The target is deoxyuridine 5'-triphosphate nucleotidohydrolase (dUTPase), which hydrolyzes dUTP and so helps keep uracil out of DNA.

Target sequence: MSEENLELKVEKLSADAILPTRGTEQSVGLDLYSNVEATIKPHDRTAIETGIAVAIPRGYYGRVASRSGLSLKFGLEVGAGVIDPDYRGPLVVILYNHSNIEYKVTKGSRIAQLICEKCALPAIVEVAAGSFKSEKDLQTERGTKGFGSTGV

Starting binder, a 92-residue minibinder: GKEEYREKIKRLAKELGIEDEKAEELADGAVRVLSEEDLEEFIRIVKENTDAEELQAALQEMVKRLRDKLSDDDEDELEVIVQYVKVARKKQ

A model of the two together, with the target as the first chain:
């Protein structure tokens, strides 16, 4: 299949699960829906089942991301969220609640989004200590310097 | 116009015990997101449902009905409003 015919194959693990949806034709994120009721206590987190499993296309990984409105206006944040392309188990959303009030997740509500992101799987090659300072083809103008003098 | 609904929602939020600054923010959000018809329905649902769980259920049905008409950001804002109102009702 050419790179232009990407599909996200989705299996419902529960008959009433909701398939991911795209808000507009050009939205990069696919809406993810809760298949359960749950309460996220203030300053805590909860795992929310979506009731689906997905097959992320080869050459990509799935990133579970926060919804901007819930993040900005309420303080919800998605934790972790890397979905490998060979993972076929239940898709679960980890939601942190940074606010001072509880958040009630209802069945069928939109709780996150799924983005299929291009990625490489490079082989890991160890180099000898000091190589990034001493070997010409590994040196760069930035070198081993981090953010400012403190490396932050 | 929508300004009269803004004041009604702000007043309703304060009656629920929501702080003035948040009540203003919630009223502004509701007026921005909802049509006049939907604002009237929102107010009716809040007044008619004195149990917090029933209130959230009724407002969630409204959110689901409006999903296809609202942008993603507007739906999220409405969801946030629902959460604050439900929690406030629960504390009463």
């Amino acid at each position: 299949m050419s790179e232009e015919n990407l599909e996200l194959k989705v299996e419902k693990l529960s008959a009433d699960a909701i398939l991911p949806t795209r808000g507009t034709e050009q939205s990069v994120g696919l809406d993810l829906y809760s298949n359960v009721e749950a309460t996220i206590k203030p300053h805590d987190r909860t795992a929310i089942e979506t009731g689906i499993a997905v097959a992320i296309p080869r050459g990509y990984y799935g990133r579970v991301a926060s919804r901007s409105g819930l993040s900005l206006k309420f303080g919800l944040e998605v934790g972790a969220g890397v979905i490998d392309p060979d993972y076929r188990g239940p898709l679960v959303v980890i939601l942190y609640n940074h606010s001072n009030i509880e958040y009630k997740v209802t069945k069928g509500s939109r709780i996150a989004q799924l983005i299929c992101e291009k990625c490489a799987l490079p082989a890991i090659v160890e180099v000898a200590a000091g190589s990034f300072k001493s070997e010409k083809d590994l040196q760069t103008e930035r070198g081993t310097k981090g953010f400012g003098s403190t490396g932050v | 116009g929508k300004e009269e609904y803004r004041e009604k929602i702000k007043r309703l939020a304060k009656e629920l015990g929501i702080e003035d600054e948040k009540a203003e923010e919630l009223a502004d959000g509701a007026v921005r997101v909802l049509s006049e018809e939907d604002l009237e329905e929102f107010i009716r649902i809040v007044k008619e449902n004195t149990d917090a769980e029933e209130l959230q259920a009724a407002l969630q049905e409204m959110v689901k009905r409006l999903r296809d008409k609202l942008s993603d950001d507007d739906e999220d804002e409405l969801e946030v409003i629902v959460q604050y109102v439900k929690v406030a009702r629960k504390k009463q």

The site combines a short target helix (Ser68 to Phe74), the neighboring Arg67, and a stretch of loop and strand from Ile101 to Arg110. Binder helices 4 and 5 lie against it. All structures here are models, and the binding outcomes are predicted from them rather than measured. Mutations are always in the binder, and each mutant is built on and compared with the reference, the best design so far.

## Mutant 1

This changes aspartate 76 to serine and glutamine 83 to arginine. Asp76 pairs with target Arg67 and rests against Gly69 and Leu70, while Gln83 contacts target Phe74, Tyr103 and the Lys104 backbone. Our model suggests that these mutations severely hinder recognition. No reliable complex emerges, perhaps because a salt bridge disappears while a positive charge arrives near target Lys104.

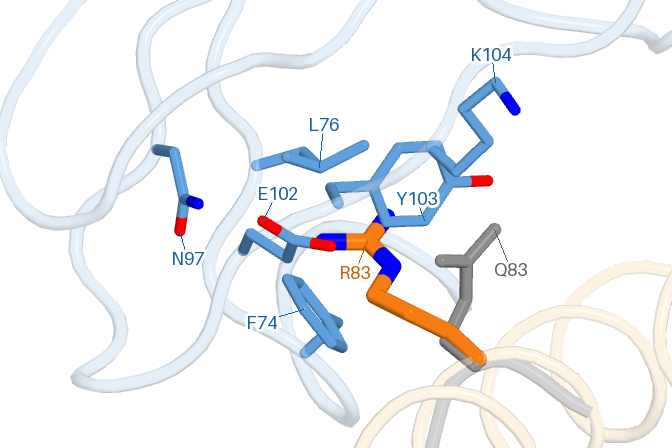
Glutamine 83 to arginine, overlaid on the reference pose near target Phe74, Tyr103 and Lys104 (old side chain gray, new orange, target blue). Each close-up shows one of several predicted models, with close polar atoms joined by dashes; some don't hold up in repeat predictions, and the text doesn't count them.

## Mutant 2

Here we have lysine 64 to arginine, aspartate 73 to tyrosine, glutamate 75 to glutamine and glutamate 79 to arginine. The old residues respectively graze target Lys107, hydrogen bond to Ser68, pair with Arg110, and lean on Leu70 and Tyr103. The predicted effect on binding is strongly detrimental. The binder finds no convincing placement, plausibly because it gives up three acids facing a basic surface.

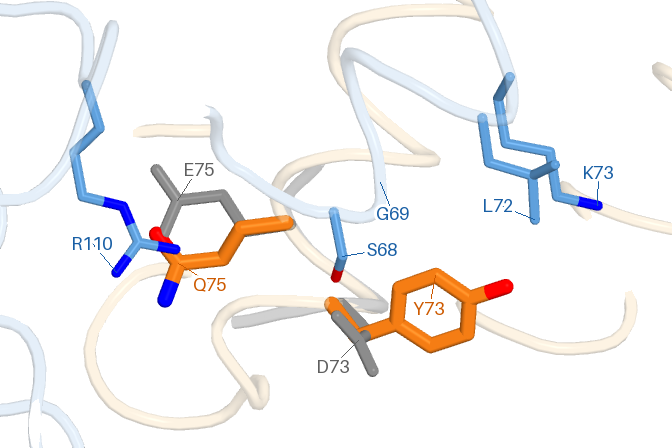
Aspartate 73 to tyrosine and glutamate 75 to glutamine, overlaid on the reference pose by target Ser68 and Arg110.

## Mutant 3

The mutations are lysine 64 to phenylalanine and aspartate 72 to serine. Lys64 only brushes target Lys107. Asp72 pairs with target Arg110 but sits near the like-charged Asp31. In the modeled complex, this mutant binds far more favorably, and it becomes the reference.

Phe64 lies against target Thr106, Gly108 and Ser109, where glycine's lack of a side chain probably lets the ring approach closely. Ser72 hydrogen bonds to target Arg67 and touches Arg110, without the repulsion from Asp31. Either mutation could account for the gain.

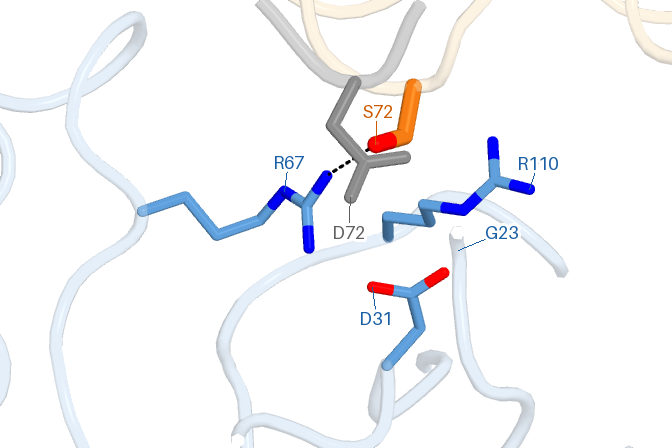
Aspartate 72 to serine, with target Asp31, Arg67 and Arg110.

## Mutant 4

Next come glutamine 56 to histidine and arginine 67 to glutamine. Gln56 rests on target Lys104. The binder's Arg67 touches target Tyr33 and the Gly108 backbone, but lies close to the positive Arg110. Modeling suggests that the binder gains affinity, so both mutations carry forward.

His56 keeps the Lys104 contact, and Gln67 settles against target Arg110. Binder Ser72 loses its contacts, but Asp68 and Glu75 gain salt bridges to target Arg110 and Arg67, respectively. Removing a competing positive charge may let these acids engage.

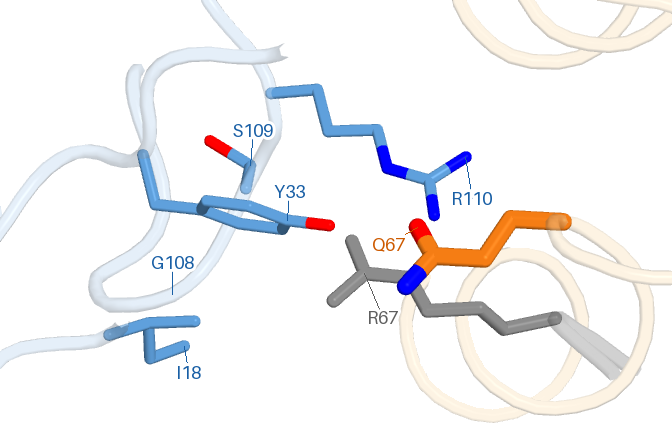
Binder arginine 67 to glutamine, with target Tyr33, Gly108 and Arg110.

## Mutant 5

This one takes phenylalanine 64 to methionine and lysine 86 to leucine. Phe64 covers target Thr106, Gly108 and Ser109, and Lys86 pairs with target Glu102. Our model suggests that the change hinders recognition. Met64 reaches only Gly108, and Leu86 has no lasting partner. Reduced packing, the missing salt bridge or both may be responsible.

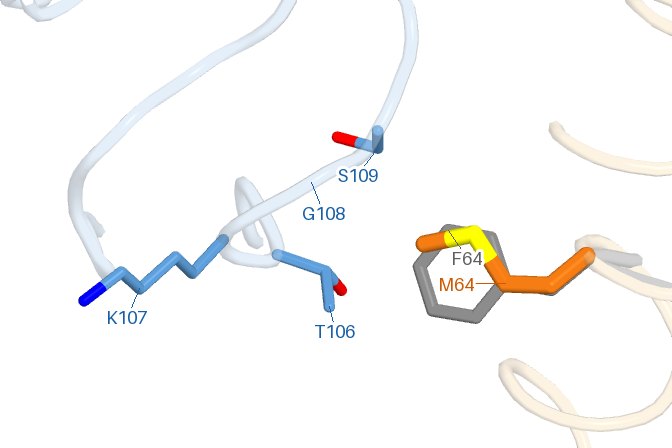
Phenylalanine 64 to methionine, beside target Thr106 through Ser109.

## Mutant 6

The mutations are glutamine 60 to arginine, aspartate 73 to isoleucine, aspartate 76 to arginine and glutamate 77 to serine. Gln60 touches target Thr106, and the acids engage Ser68, Arg67 and Lys73, respectively. Asp76 also hydrogen bonds to the target backbone at Gly69 and Leu70. The computed effect on binding is very unfavorable, with no dependable pose. Arginine at 76 would face another arginine and cannot accept those hydrogen bonds, though the other mutations may contribute.

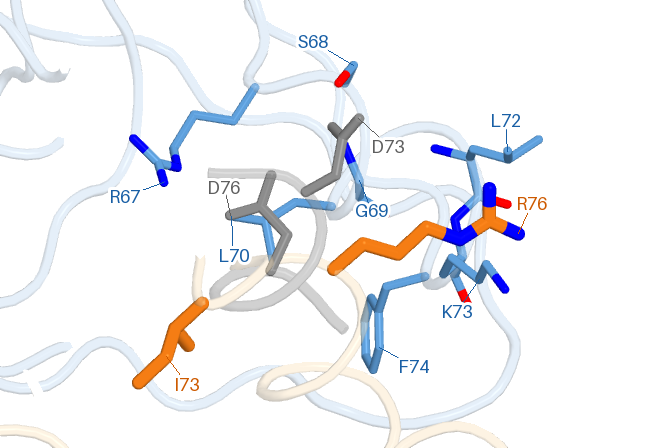
Aspartate 76 to arginine and aspartate 73 to isoleucine, overlaid on the reference pose along target Arg67 to Leu70.

## Mutant 7

This changes threonine 50 to lysine in a loop and glutamate 61 to lysine in helix 4. Neither original residue keeps contact with the target. The mutant is predicted to bind about as well as the reference, which stays. Neither lysine finds a partner, suggesting that added positive charge is tolerated away from the interface.

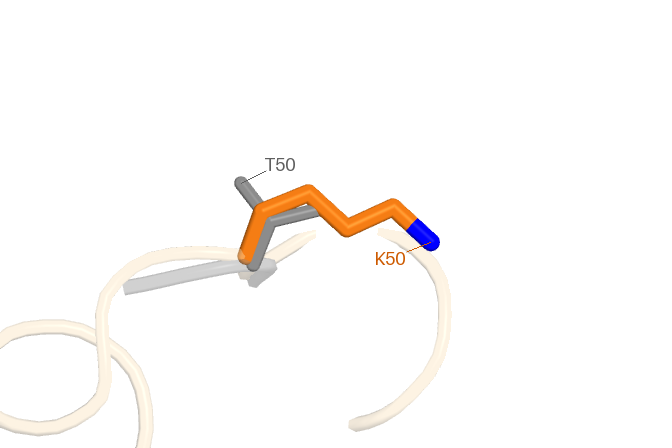
Threonine 50 to lysine, with no target residue near enough to draw.

## Mutant 8

Helix 5 receives glutamate 79 to lysine, glutamine 83 to asparagine, lysine 86 to tyrosine and lysine 91 to asparagine. Glu79 touches target Leu70 and Tyr103, Gln83 meets Phe74, Tyr103 and the Lys104 backbone, and Lys86 pairs with Glu102. Lys91 has no steady partner. Modeling points to higher affinity, making this the new reference.

Asn83 hydrogen bonds to the target backbone at both Glu102 and Lys104, so the shorter amide seems well matched to this strand. Tyr86 lies against target Lys104, while Asn91 stays free. Lys79 bonds to the target's Arg110 backbone, despite the like-charged Arg67 nearby. The credit belongs to the set as a whole.

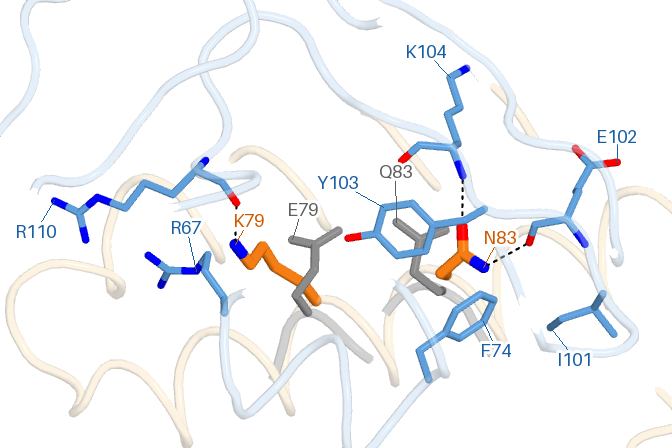
Glutamine 83 to asparagine and glutamate 79 to lysine, with target Arg67, Glu102, Lys104 and Arg110.

## Mutant 9

Now we have asparagine 83 to glycine, tyrosine 84 to leucine, valine 87 to arginine and lysine 90 to phenylalanine. Asn83 holds the target backbone, Tyr84 and Val87 share target Ile101, Tyr84 also touches Phe74, and Lys90 pairs with Glu102. Our model suggests that recognition suffers badly, and it gives no trustworthy complex. Glycine removes the bonding amide and may loosen the helix, while arginine likely suits the nonpolar patch poorly.

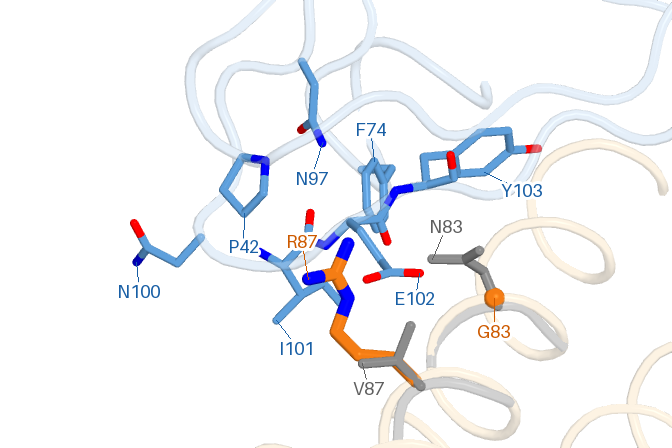
Asparagine 83 to glycine and valine 87 to arginine, overlaid on the reference pose near target Phe74 and Ile101 to Tyr103.

## Mutant 10

This combines histidine 56 to asparagine, aspartate 68 to glycine, glutamate 75 to glutamine and valine 80 to phenylalanine. His56 rests on target Lys104, both acids pair with Arg110, Glu75 also pairs with Arg67, and Val80 sits against Lys73 and Phe74. The expected effect on binding is highly detrimental, and the pose is uncertain. Target Arg110 loses both acidic partners, and phenylalanine may crowd the space valine fills.

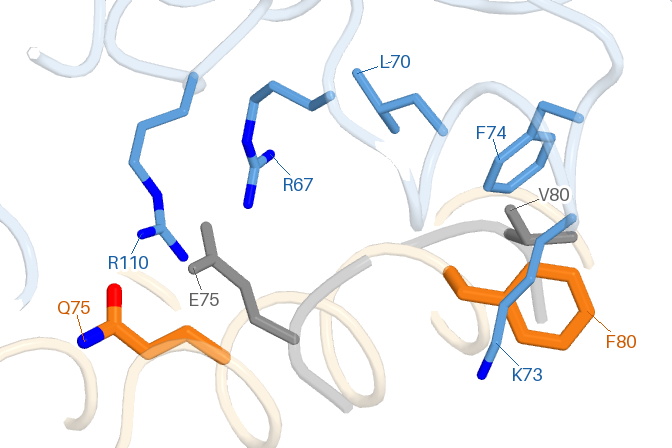
Valine 80 to phenylalanine and glutamate 75 to glutamine, with target Arg67, Lys73, Phe74 and Arg110.

## Mutant 11

The mutations are histidine 56 to isoleucine, glutamine 60 to tyrosine, glutamate 75 to glutamine and glutamate 77 to aspartate. The originals respectively contact target Lys104, Thr106, the Arg67 and Arg110 pair, and Lys73. In the modeled complex, this mutant binds far less favorably than the reference.

Those partners all remain, and Tyr60 adds a hydrogen bond to target Tyr103. However, Gln75 offers hydrogen bonds in place of salt bridges, and binder Asn83 loses its bond to the target's Glu102 backbone. The lost charge is a reasonable suspect, but the contacts do not fully explain so large a drop.

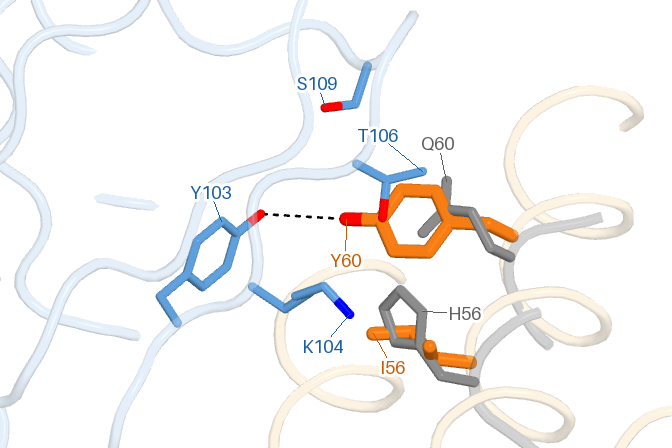
Glutamine 60 to tyrosine and histidine 56 to isoleucine, with target Tyr103, Lys104 and Thr106.

## Mutant 12

This takes glutamine 67 to methionine and valine 80 to isoleucine. Gln67 leans on target Arg110, and Val80 on Lys73 and Phe74. Modeling suggests that affinity is essentially retained, and the reference stays. Met67 keeps the same partner, and Ile80 also reaches target Leu70. Binder Glu77 and Val87 lose some packing, which may cancel any benefit.

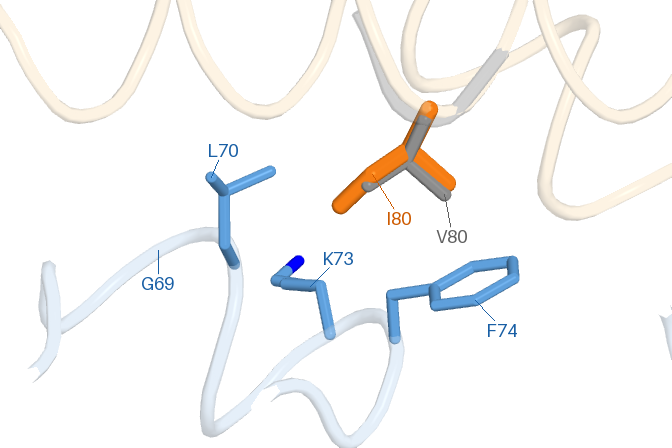
Valine 80 to isoleucine, with target Leu70, Lys73 and Phe74.

## Mutant 13

Here it is glutamate 77 to lysine and tyrosine 86 to histidine. Glu77 forms a salt bridge with target Lys73, and Tyr86 rests on target Lys104. Our model suggests weaker recognition. Both new residues still touch those lysines, but the salt bridge is gone, as is binder Gln60's hydrogen bond to target Thr106. The charge reversal is a likely cause, though it is not tested alone.

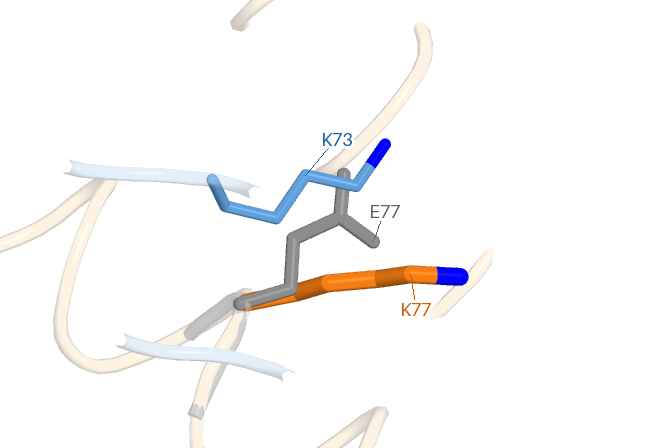
Glutamate 77 to lysine, beside target Lys73.

## Mutant 14

The mutations are histidine 56 to tryptophan, aspartate 76 to leucine, tyrosine 84 to tryptophan and valine 87 to tryptophan. His56 touches target Lys104, Asp76 binds Arg67 and the Leu70 backbone, and Tyr84 and Val87 cover Ile101. The predicted effect on binding is severely unfavorable, with no credible placement. Leucine cannot supply aspartate's polar bonds, and the tryptophans may be too bulky.

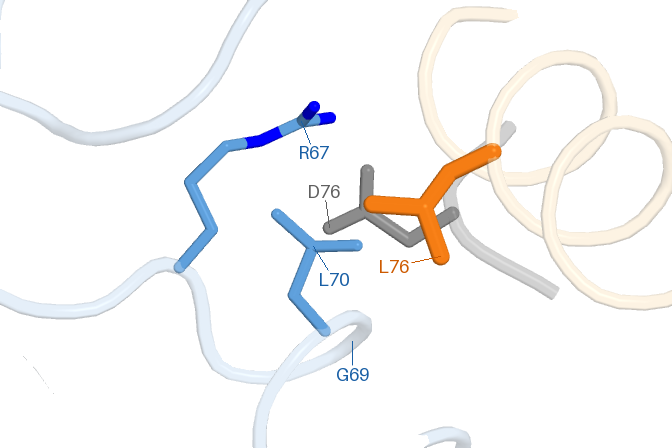
Aspartate 76 to leucine, with target Arg67, Gly69 and Leu70.

## Mutant 15

This changes phenylalanine 64 to alanine, glutamine 67 to tyrosine, glutamate 75 to isoleucine and lysine 90 to isoleucine. Phe64 covers target Thr106 and Gly108, Gln67 touches Arg110, Glu75 pairs with Arg67 and Arg110, and Lys90 with Glu102. The mutant is predicted to bind much less favorably than the reference. No well-defined complex forms, probably because ring packing and salt bridges vanish together.

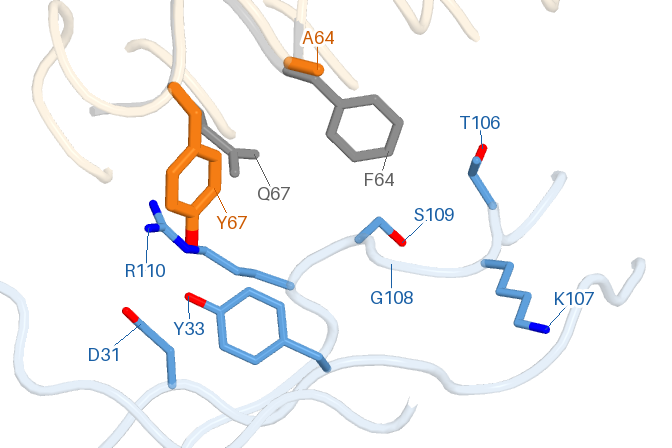
Phenylalanine 64 to alanine and glutamine 67 to tyrosine, overlaid on the reference pose near target Thr106, Gly108 and Arg110.

## The resulting design

The best design is mutant 8, which also carries the mutations of mutants 3 and 4. Its interface is modeled with confidence, and it is predicted to bind far better than the start.

Final sequence: GKEEYREKIKRLAKELGIEDEKAEELADGAVRVLSEEDLEEFIRIVKENTDAEELHAALQEMVFRLQDKLSSDDEDELKVIVNYVYVARKNQ

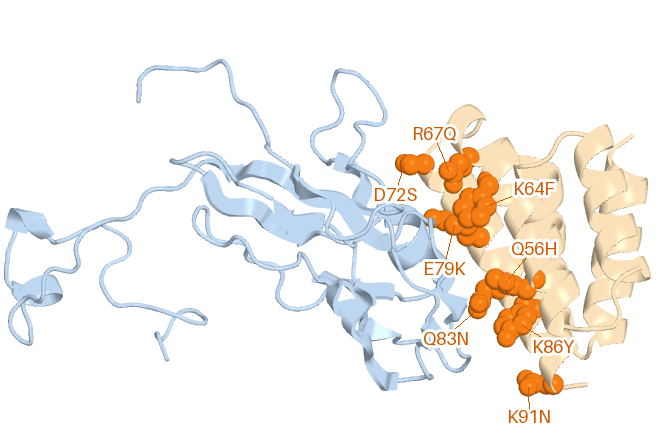
The final complex, with the target pale blue, the binder pale orange and side chains that differ from the start as orange spheres.

## What this target wants

The predictions favor acids facing the target's basic residues: binder Asp68, Glu75 and Asp76 for Arg67 and Arg110, and Glu77 for Lys73. Every mutant replacing Glu75 or Asp76 is predicted to bind far worse, although always with other mutations present. Charge preferences are local, since binder Lys90 pairs with target Glu102 and Lys79 is accommodated.

For packing, the models favor phenylalanine at binder position 64 over target Gly108, valine or isoleucine at 80, Tyr84 and Val87 over target Ile101, and Tyr86 against target Lys104. Asparagine at 83 suits the target's exposed backbone.

They argue against an acid at binder position 72 near target Asp31, positive charge at 67, 76 or 77, and large aromatics at 80 or 87. Because the mutations come in groups, treat each single-position preference as an inference.